Nanobody variants against a HEPN domain-containing protein

The target was a HEPN domain-containing protein from the Patescibacteria group.

Target sequence: MNHDKQQLGALAMDLKRVALGYHRGSTKMAERFLEEALKRQRELKFIKNPPYLNKLLKSLTKLAKEKNKEKLAEDALMYSTLFQNYAIKLRQP

Starting nanobody sequence, with both chains numbered sequentially: QLQLVESGGGLVQAGGSMRLSCAASRNIDDYLMGWHRQAPGKQRELVAKIAGDFIKYADSVKGRFTISRDNTKNTVYLQMNSLKVEDTAVYYCAARDIVTYEYYWGQGTQVTVSS

The two are predicted to dock like this:
């Protein structure tokens, strides 16, 4: 799953940049990377995924609707960590 | 649903140490686990939270408290060192489902720090 592993790593990085953007007051940067994360979510939904990964991908929809930007930033960092750990554990075909 | 049971609270002298445990009735991989506390007359506040390798502490406890987990035992721990009288509170274990954002709370355990 080289493509899936790369996409999950990129998703994790997008979410880390969302958190960094809000923490640094760079709201436009944070919003841009949130949009990129949602774009990757949609792309990853077009492939067959294990149930745990589908749960994580689904959580991004609720994350994106969070109105409290400090909470959004903290959760984005949490999801970044969870996606990165999942990508590391992916087995090769 | 998810049930949380705290243990390990009690009376301790200032400067002392105490470890709290929170046993979950189910696998904790799908939850943001945490400890909150409420002192008399004050609002409940976050102490620490953990999900996977993600950890966050309240500023008031950094360097003194350590949150950890053992997924094989479905248990989360709070090691409290260098305790102060102002750490006196009821400590609550909390879990938030990472997908639905639904919260579950334990009944709380009293921690009392005497001078």
């Amino acid at each position: 799953m080289n493509h899936d592993k790369q996409q999950l790593g990129a998703l994790a990085m997008d979410l880390k940049r969302v958190a960094l953007g809000y923490h640094r007051g760079s709201t436009k940067m944070a919003e841009r990377f949130l949009e990129e994360a949602l774009k990757r979510q949609r792309e990853l939904k077009f492939i067959k995924n294990p149930p745990y990964l589908n749960k994580l991908l689904k959580s991004l929809t609720k994350l994106a609707k969070e109105k409290n930007k400090e909470k959004l930033a903290e959760d984005a960092l949490m999801y970044s960590t969870l996606f990165q750990n999942y990508a590391i554990k992916l087995r090769q075909p | 649903q998810l049930q949380l049971v705290e243990s390990g609270g009690g009376l301790v002298q200032a400067g002392g140490s105490m470890r709290l445990s929170c046993a979950a009735s189910r696998n904790i991989d799908d939850y943001l686990m945490g400890w909150h506390r409420q002192a008399p007359g004050k609002q409940r506040e976050l102490v620490a939270k953990i999900a996977g390798d993600f950890i966050k502490y309240a500023d008031s406890v950094k360097g003194r408290f350590t949150i950890s987990r053992d997924n094989t035992k479905n248990t989360v721990y709070l090691q409290m060192n260098s305790l102060k009288v102002e750490d006196t509170a009821v400590y609550y274990c909390a879990a938030r489902d990472i997908v639905t954002y639904e919260y579950y709370w334990g009944q709380g355990t009293q921690v009392t720090v005497s001078s």

All structures and outcomes came from computation, not from experimental measurement.

1. The binder mutation K56V, in CDR2, ranked better than the starting design. The lysine had lain against target E74 and formed a salt bridge with it, whereas the shorter, uncharged valine hardly reached that residue. The salt bridge thus appeared dispensable, although the contacts did not explain the gain. This variant became the running best.

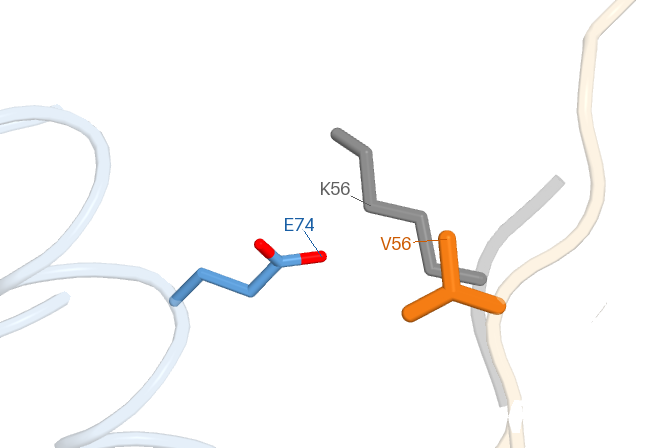
Binder K56V beside target E74, with the old side chain gray, the new one orange and the target blue, as in all close-ups. Each close-up shows one of several predicted models, with close polar atoms joined by dashes; the discussion ignores those that don't recur across predictions.

2. R96N+V99S+T100Y, in CDR3, was computed to be strongly unfavorable. In the running best, binder R96 formed a salt bridge with target D75, V99 rested on target K55, and T100 grazed target K62. The variant could not be placed reliably on the target. Loss of the charge pair was a plausible cause, but could not be separated from the other changes.

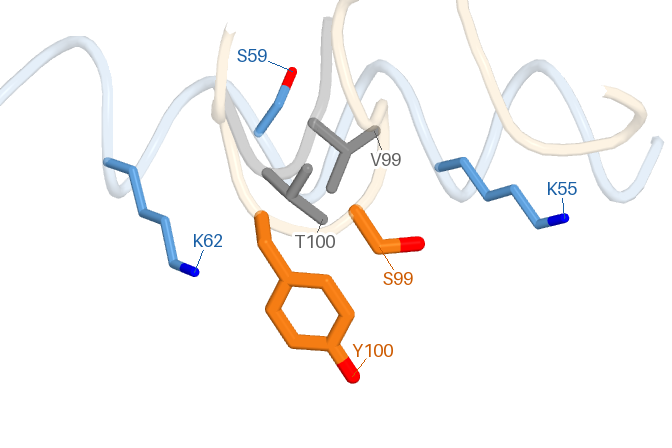
Binder V99S and T100Y with target K55, S59 and K62.

3. A51L+F54Y+V99D made the nanobody more likely to bind, by the model. In CDR2, the larger L51 kept alanine's contact with target M78 and also reached Y52 and L82, while binder Y54 stayed on target M78 and T81 and exchanged L77 for L82. In CDR3, position 99 traded packing on target K55 for a backbone hydrogen bond to K62. Binder I98 gained packing on target Y52 and L56 but lost its backbone hydrogen bond to Y79, and the hydrogen bond from binder Y101 moved from target D75 to Y79. Fuller coverage of the hydrophobic helical surface may have helped. All three mutations were carried forward.

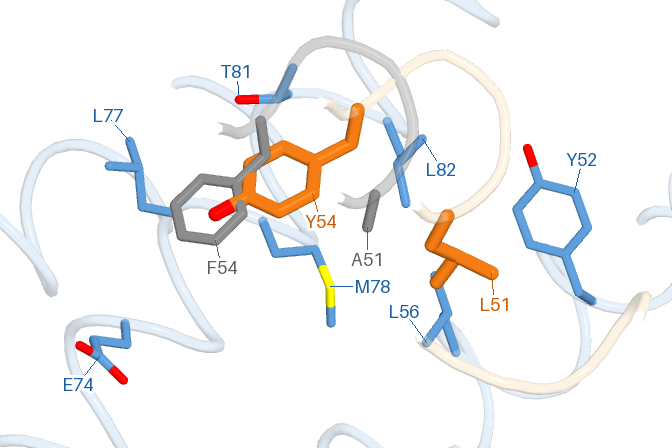
Binder A51L and F54Y with target Y52, L56, E74, L77, M78, T81 and L82.

4. With Y54W, in CDR2, the design ranked worse than the running best. Tryptophan lay against target M78, T81 and L82, just as tyrosine had. The larger ring therefore found no new partner, and the contacts offered no clear reason for the decline.

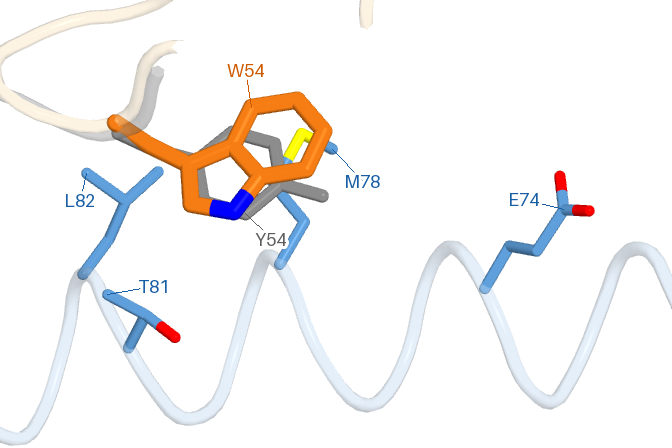
Binder Y54W with target E74, M78, T81 and L82.

5. The CDR2 variant L51I+G52E+D53L was much less likely to bind, by the model. Binder I51 kept target M78 and L82 but lost Y52, while binder E52 hydrogen-bonded to that tyrosine and touched target L82. Binder L53 gave up the aspartate's hydrogen bond to target N85 and its salt bridge with K89. CDR3 contacts also shifted, with I98 leaving target Y52 and D97 pairing with target K55. Placing leucine against polar partners may have been costly, although no mutation was tested alone.

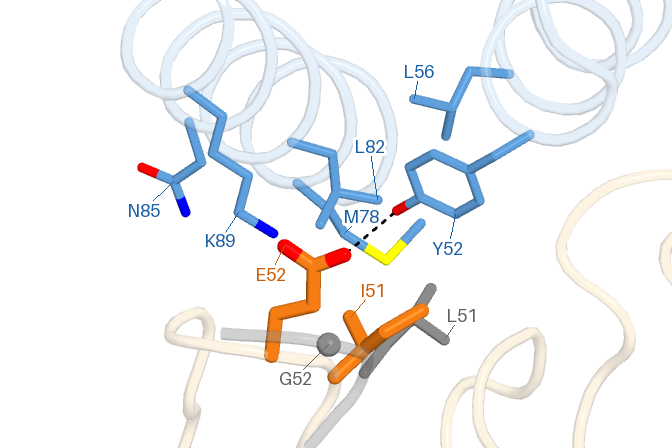
Binder L51I and G52E with target Y52, L56, M78, L82, N85 and K89.

6. The reversion V56K ranked about the same as the running best. Lysine restored the salt bridge with target E74, where valine had made no lasting contact. Taken with variant 1, this suggested that the charge pair added little, as is common for salt bridges exposed to water. V56 was retained.

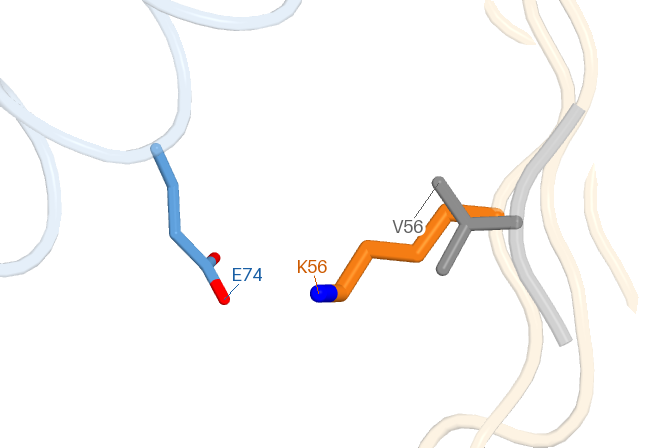
Binder V56K beside target E74.

7. D29Y+G52K, spanning CDR1 and CDR2, ranked far worse. Both new side chains settled against target Y52, which the original residues had only brushed. However, binder L51 and I98 lost their packing on that tyrosine, and binder Y101 switched its hydrogen bond from target Y79 back to D75. The added bulk seemed to have displaced more useful contacts.

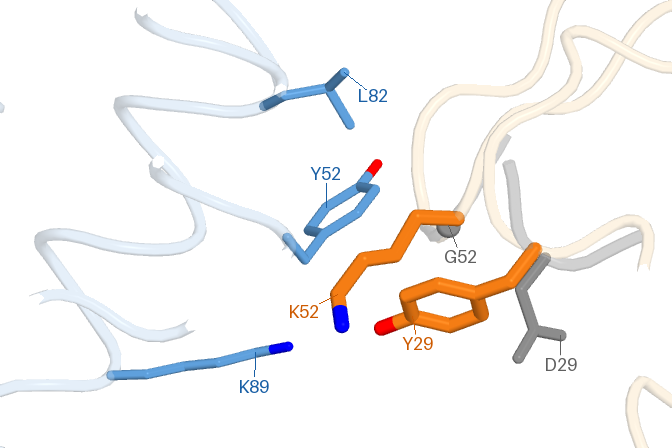
Binder D29Y and G52K with target Y52, L82 and K89.

8. For L32T+Y54F, the computed effect was highly unfavorable. In CDR1, L32 had packed against target M78, which the smaller, more polar threonine scarcely reached. Binder F54 preserved the contacts with target M78, T81 and L82. This pointed to lost hydrophobic packing at position 32, without excluding a role for the tyrosine hydroxyl.

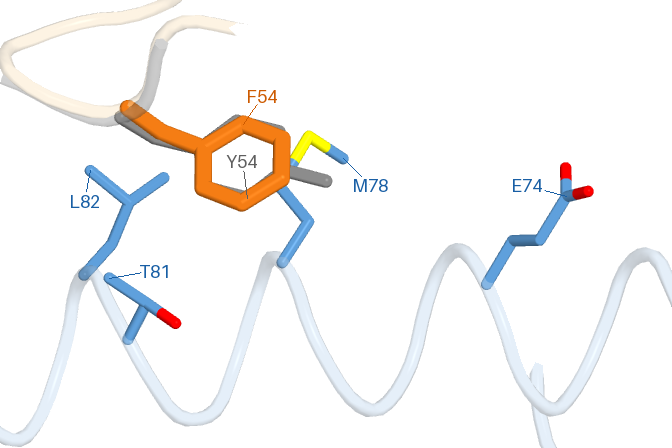
Binder Y54F with target E74, M78, T81 and L82.

9. By the model, the single CDR3 mutation I98Q left the nanobody far less likely to bind. Isoleucine had nestled against target Y52, K55 and L56, and glutamine replaced this packing with a hydrogen bond to target Y79. Binder L51 also lost target Y52, and the hydrogen bonds from binder D99 and Y101 disappeared. A nonpolar side chain here appeared to support the surrounding interface as well as its own patch.

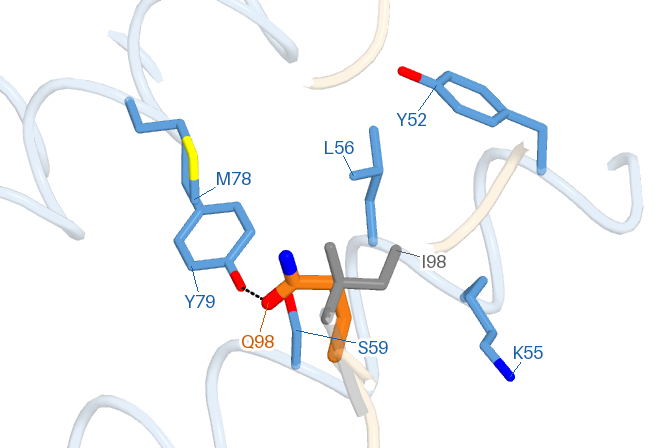
Binder I98Q with target Y52, K55, L56, S59, M78 and Y79.

10. K49W, in CDR2, ranked far below the running best. The lysine had made only marginal contact with target E74, yet the variant had no dependable binding pose. So slight a contact did not account for the result; the bulky indole may have fitted poorly at this site.

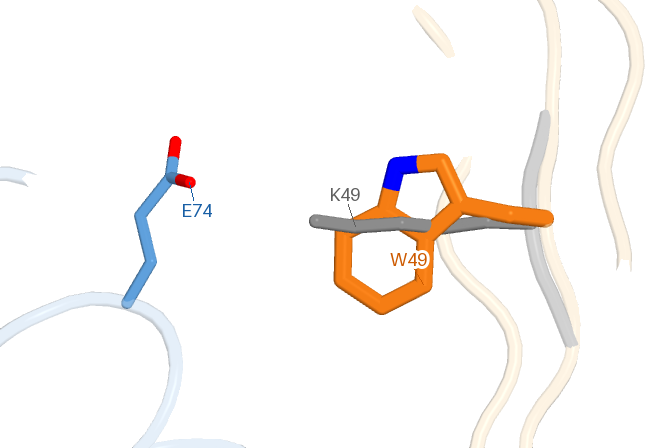
Binder K49W near target E74, with the variant laid onto the earlier design's pose.

11. Y54L+D99Y was computed to be very unfavorable. It removed the CDR2 ring that covered target M78, T81 and L82, and enlarged the CDR3 residue that made a backbone hydrogen bond to target K62. The model found no convincing arrangement of the complex, and either mutation could have been responsible.

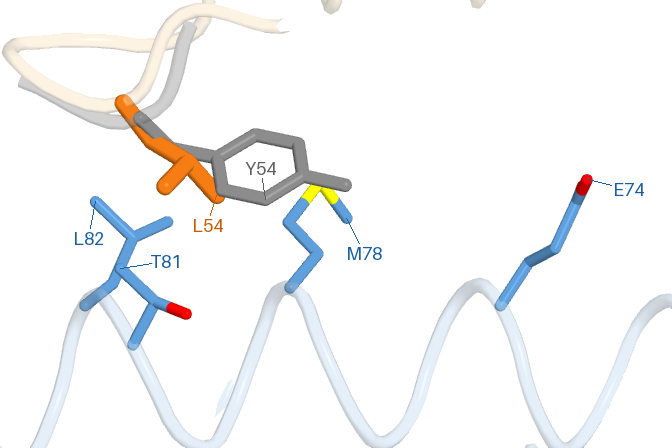
Binder Y54L with target E74, M78, T81 and L82, overlaid on the earlier design's pose.

12. The double reversion L51A+D99V ranked much worse. Binder A51 held only target M78, losing Y52 and L82, and binder V99 lay on target K55 and K58 instead of bonding to K62. Binder I98 withdrew from target Y52 and L56, and several starting contacts returned. Because Y54 was still present, the gain in variant 3 probably depended on L51, D99 or both.

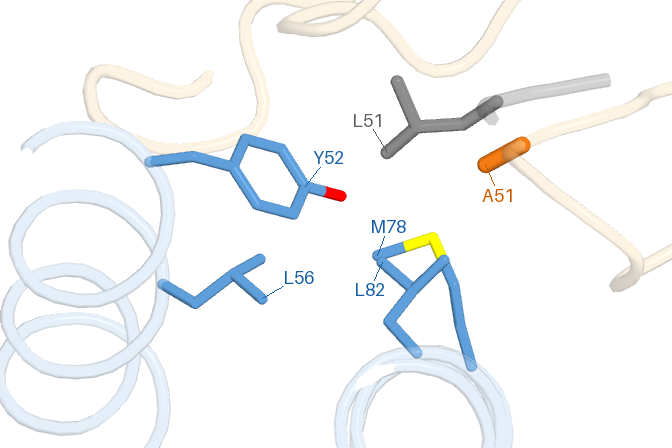
Binder L51A with target Y52, L56, M78 and L82.

13. With D29G+K49R+D99Y, which altered every CDR, binding was far less likely, by the model. Binder D29 and K49 had only skimmed target Y52 and E74, respectively, while D99 had made the backbone hydrogen bond to target K62. The variant's placement was too uncertain to assign new contacts. D99Y was shared with variant 11, which made it a suspect, but it was never isolated.

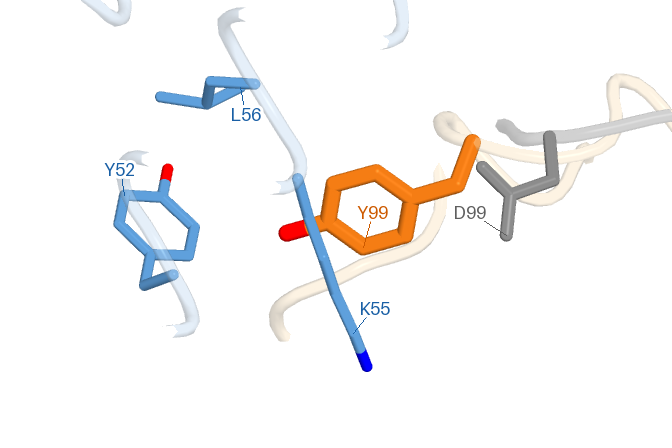
Binder D99Y with target Y52, K55 and L56.

14. The CDR3 pair R96Y+Y101D was computed to be strongly unfavorable. It eliminated the salt bridge from binder R96 to target D75 and the tyrosine that hydrogen-bonded to target Y79, and no reliable pose emerged. Removing a positive charge while adding a negative one probably suited the region around target D75 poorly.

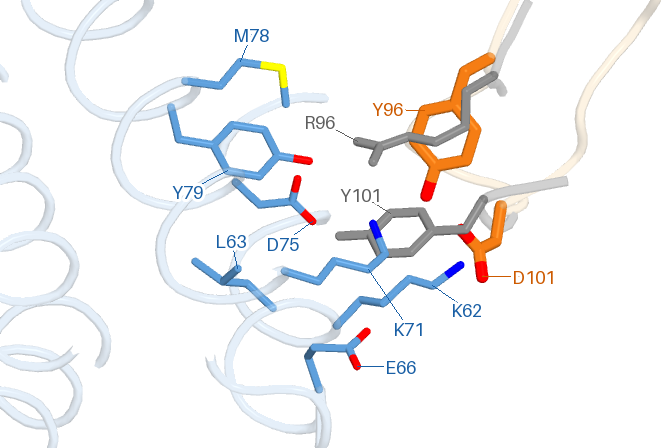
Binder R96Y and Y101D with target K62, L63, E66, K71, D75, M78 and Y79.

15. D30A+Y101R ranked better than the running best. In CDR1, A30 still touched target K55, although the salt bridge was gone. In CDR3, R101 gave up the hydrogen bond to target Y79, lay along target K62 and formed salt bridges with target E66 and D75. These pairings plausibly outweighed the nearby like charge of target K71, but the separate effects of the mutations were unresolved. Both were carried forward.

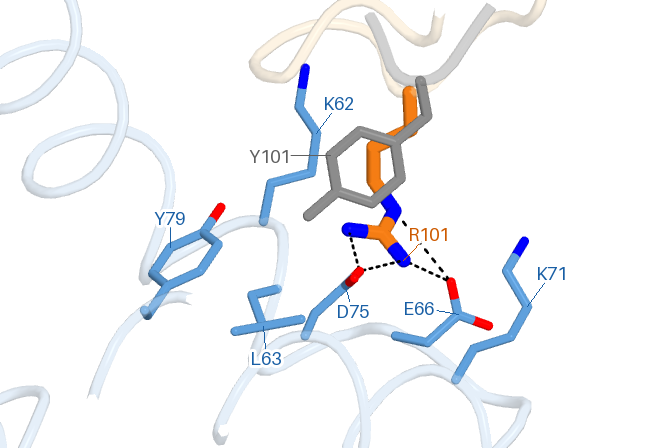
Binder Y101R with target K62, L63, E66, K71, D75 and Y79.

16. L32I, in CDR1, was computed to be roughly neutral against the new running best. Isoleucine packed against target M78 as leucine had. Binder A30 gained contact with target Y52 and binder D99 formed a salt bridge with target K55, while binder L51 lost target M78. The position seemed to tolerate a similar aliphatic side chain, and L32 was kept.

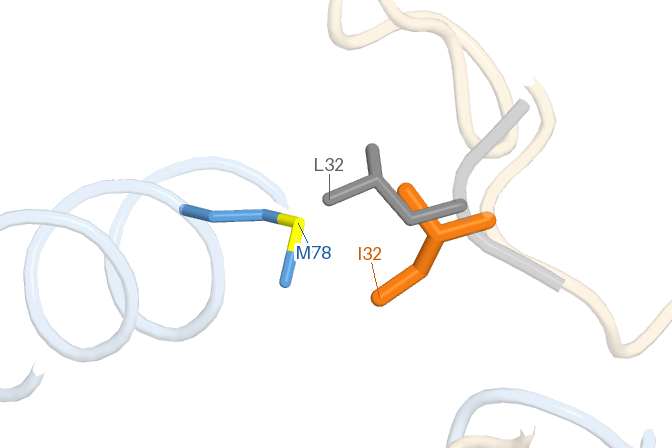
Binder L32I beside target M78.

17. Y54Q+D99W+R101N made the design much less likely to bind, by the model. It removed the ring over target M78, T81 and L82, introduced a bulky residue at the position bonded to target K62, and deleted the charge paired with target E66 and D75. The complex could not be modelled with confidence, so the loss could not be traced to any one mutation.

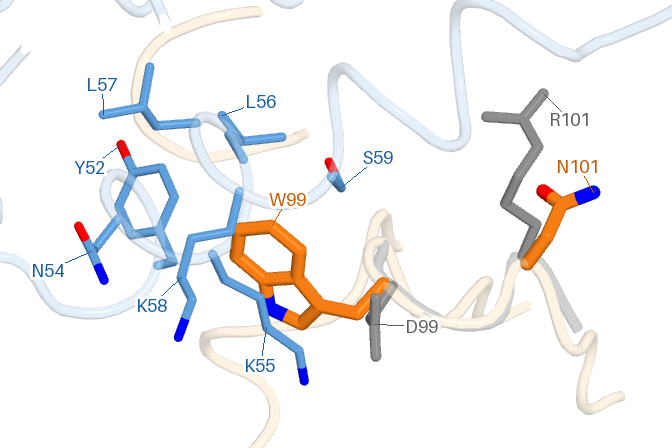
Binder D99W and R101N with target Y52, N54, K55, L56, L57, K58 and S59, superimposed on the earlier design's pose.

The best design overall was variant 15, which carried D30A+A51L+F54Y+K56V+V99D+Y101R. It ranked far better than the starting nanobody, and its interface was predicted with confidence.

Final nanobody sequence: QLQLVESGGGLVQAGGSMRLSCAASRNIDAYLMGWHRQAPGKQRELVAKILGDYIVYADSVKGRFTISRDNTKNTVYLQMNSLKVEDTAVYYCAARDIDTREYYWGQGTQVTVSS

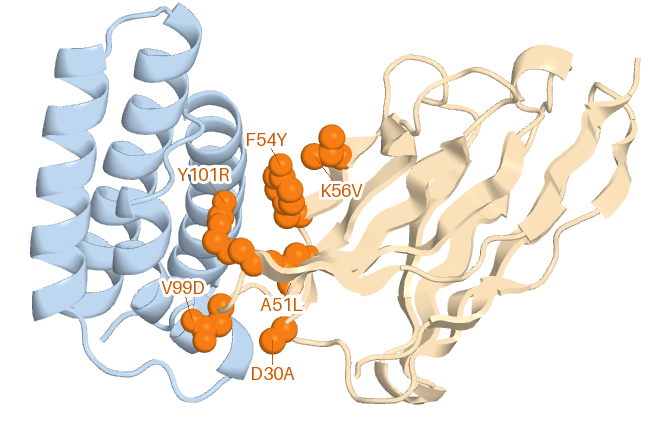
The whole final complex, with the target pale blue, the binder pale orange and side chains that differ from the start as orange spheres.

The predictions favored a binder that covered the target's helical patch of Y52, L56, M78 and L82 with aliphatic side chains: leucine or isoleucine at binder position 32, leucine at 51 and isoleucine at 98. Beside these, an aromatic residue at binder position 54 lay over target M78, T81 and L82, with tyrosine preferred to tryptophan. Around this core, the favored design matched the target's charges. Binder D53 engaged target N85 and K89, binder R96 paired with target D75, and binder R101 reached target E66 and D75. Binder D99 made a backbone hydrogen bond to target K62, whereas salt bridges from binder positions 30 and 56 appeared unnecessary.

The predictions disfavored polar glutamine at binder position 98 and tryptophan at 49. On the weaker evidence of combined mutations, they also argued against shrinking binder residues 32 or 51, crowding target Y52 from binder positions 29 and 52, placing a large aromatic residue at binder position 99, and removing the binder's charges at 53, 96 or 101.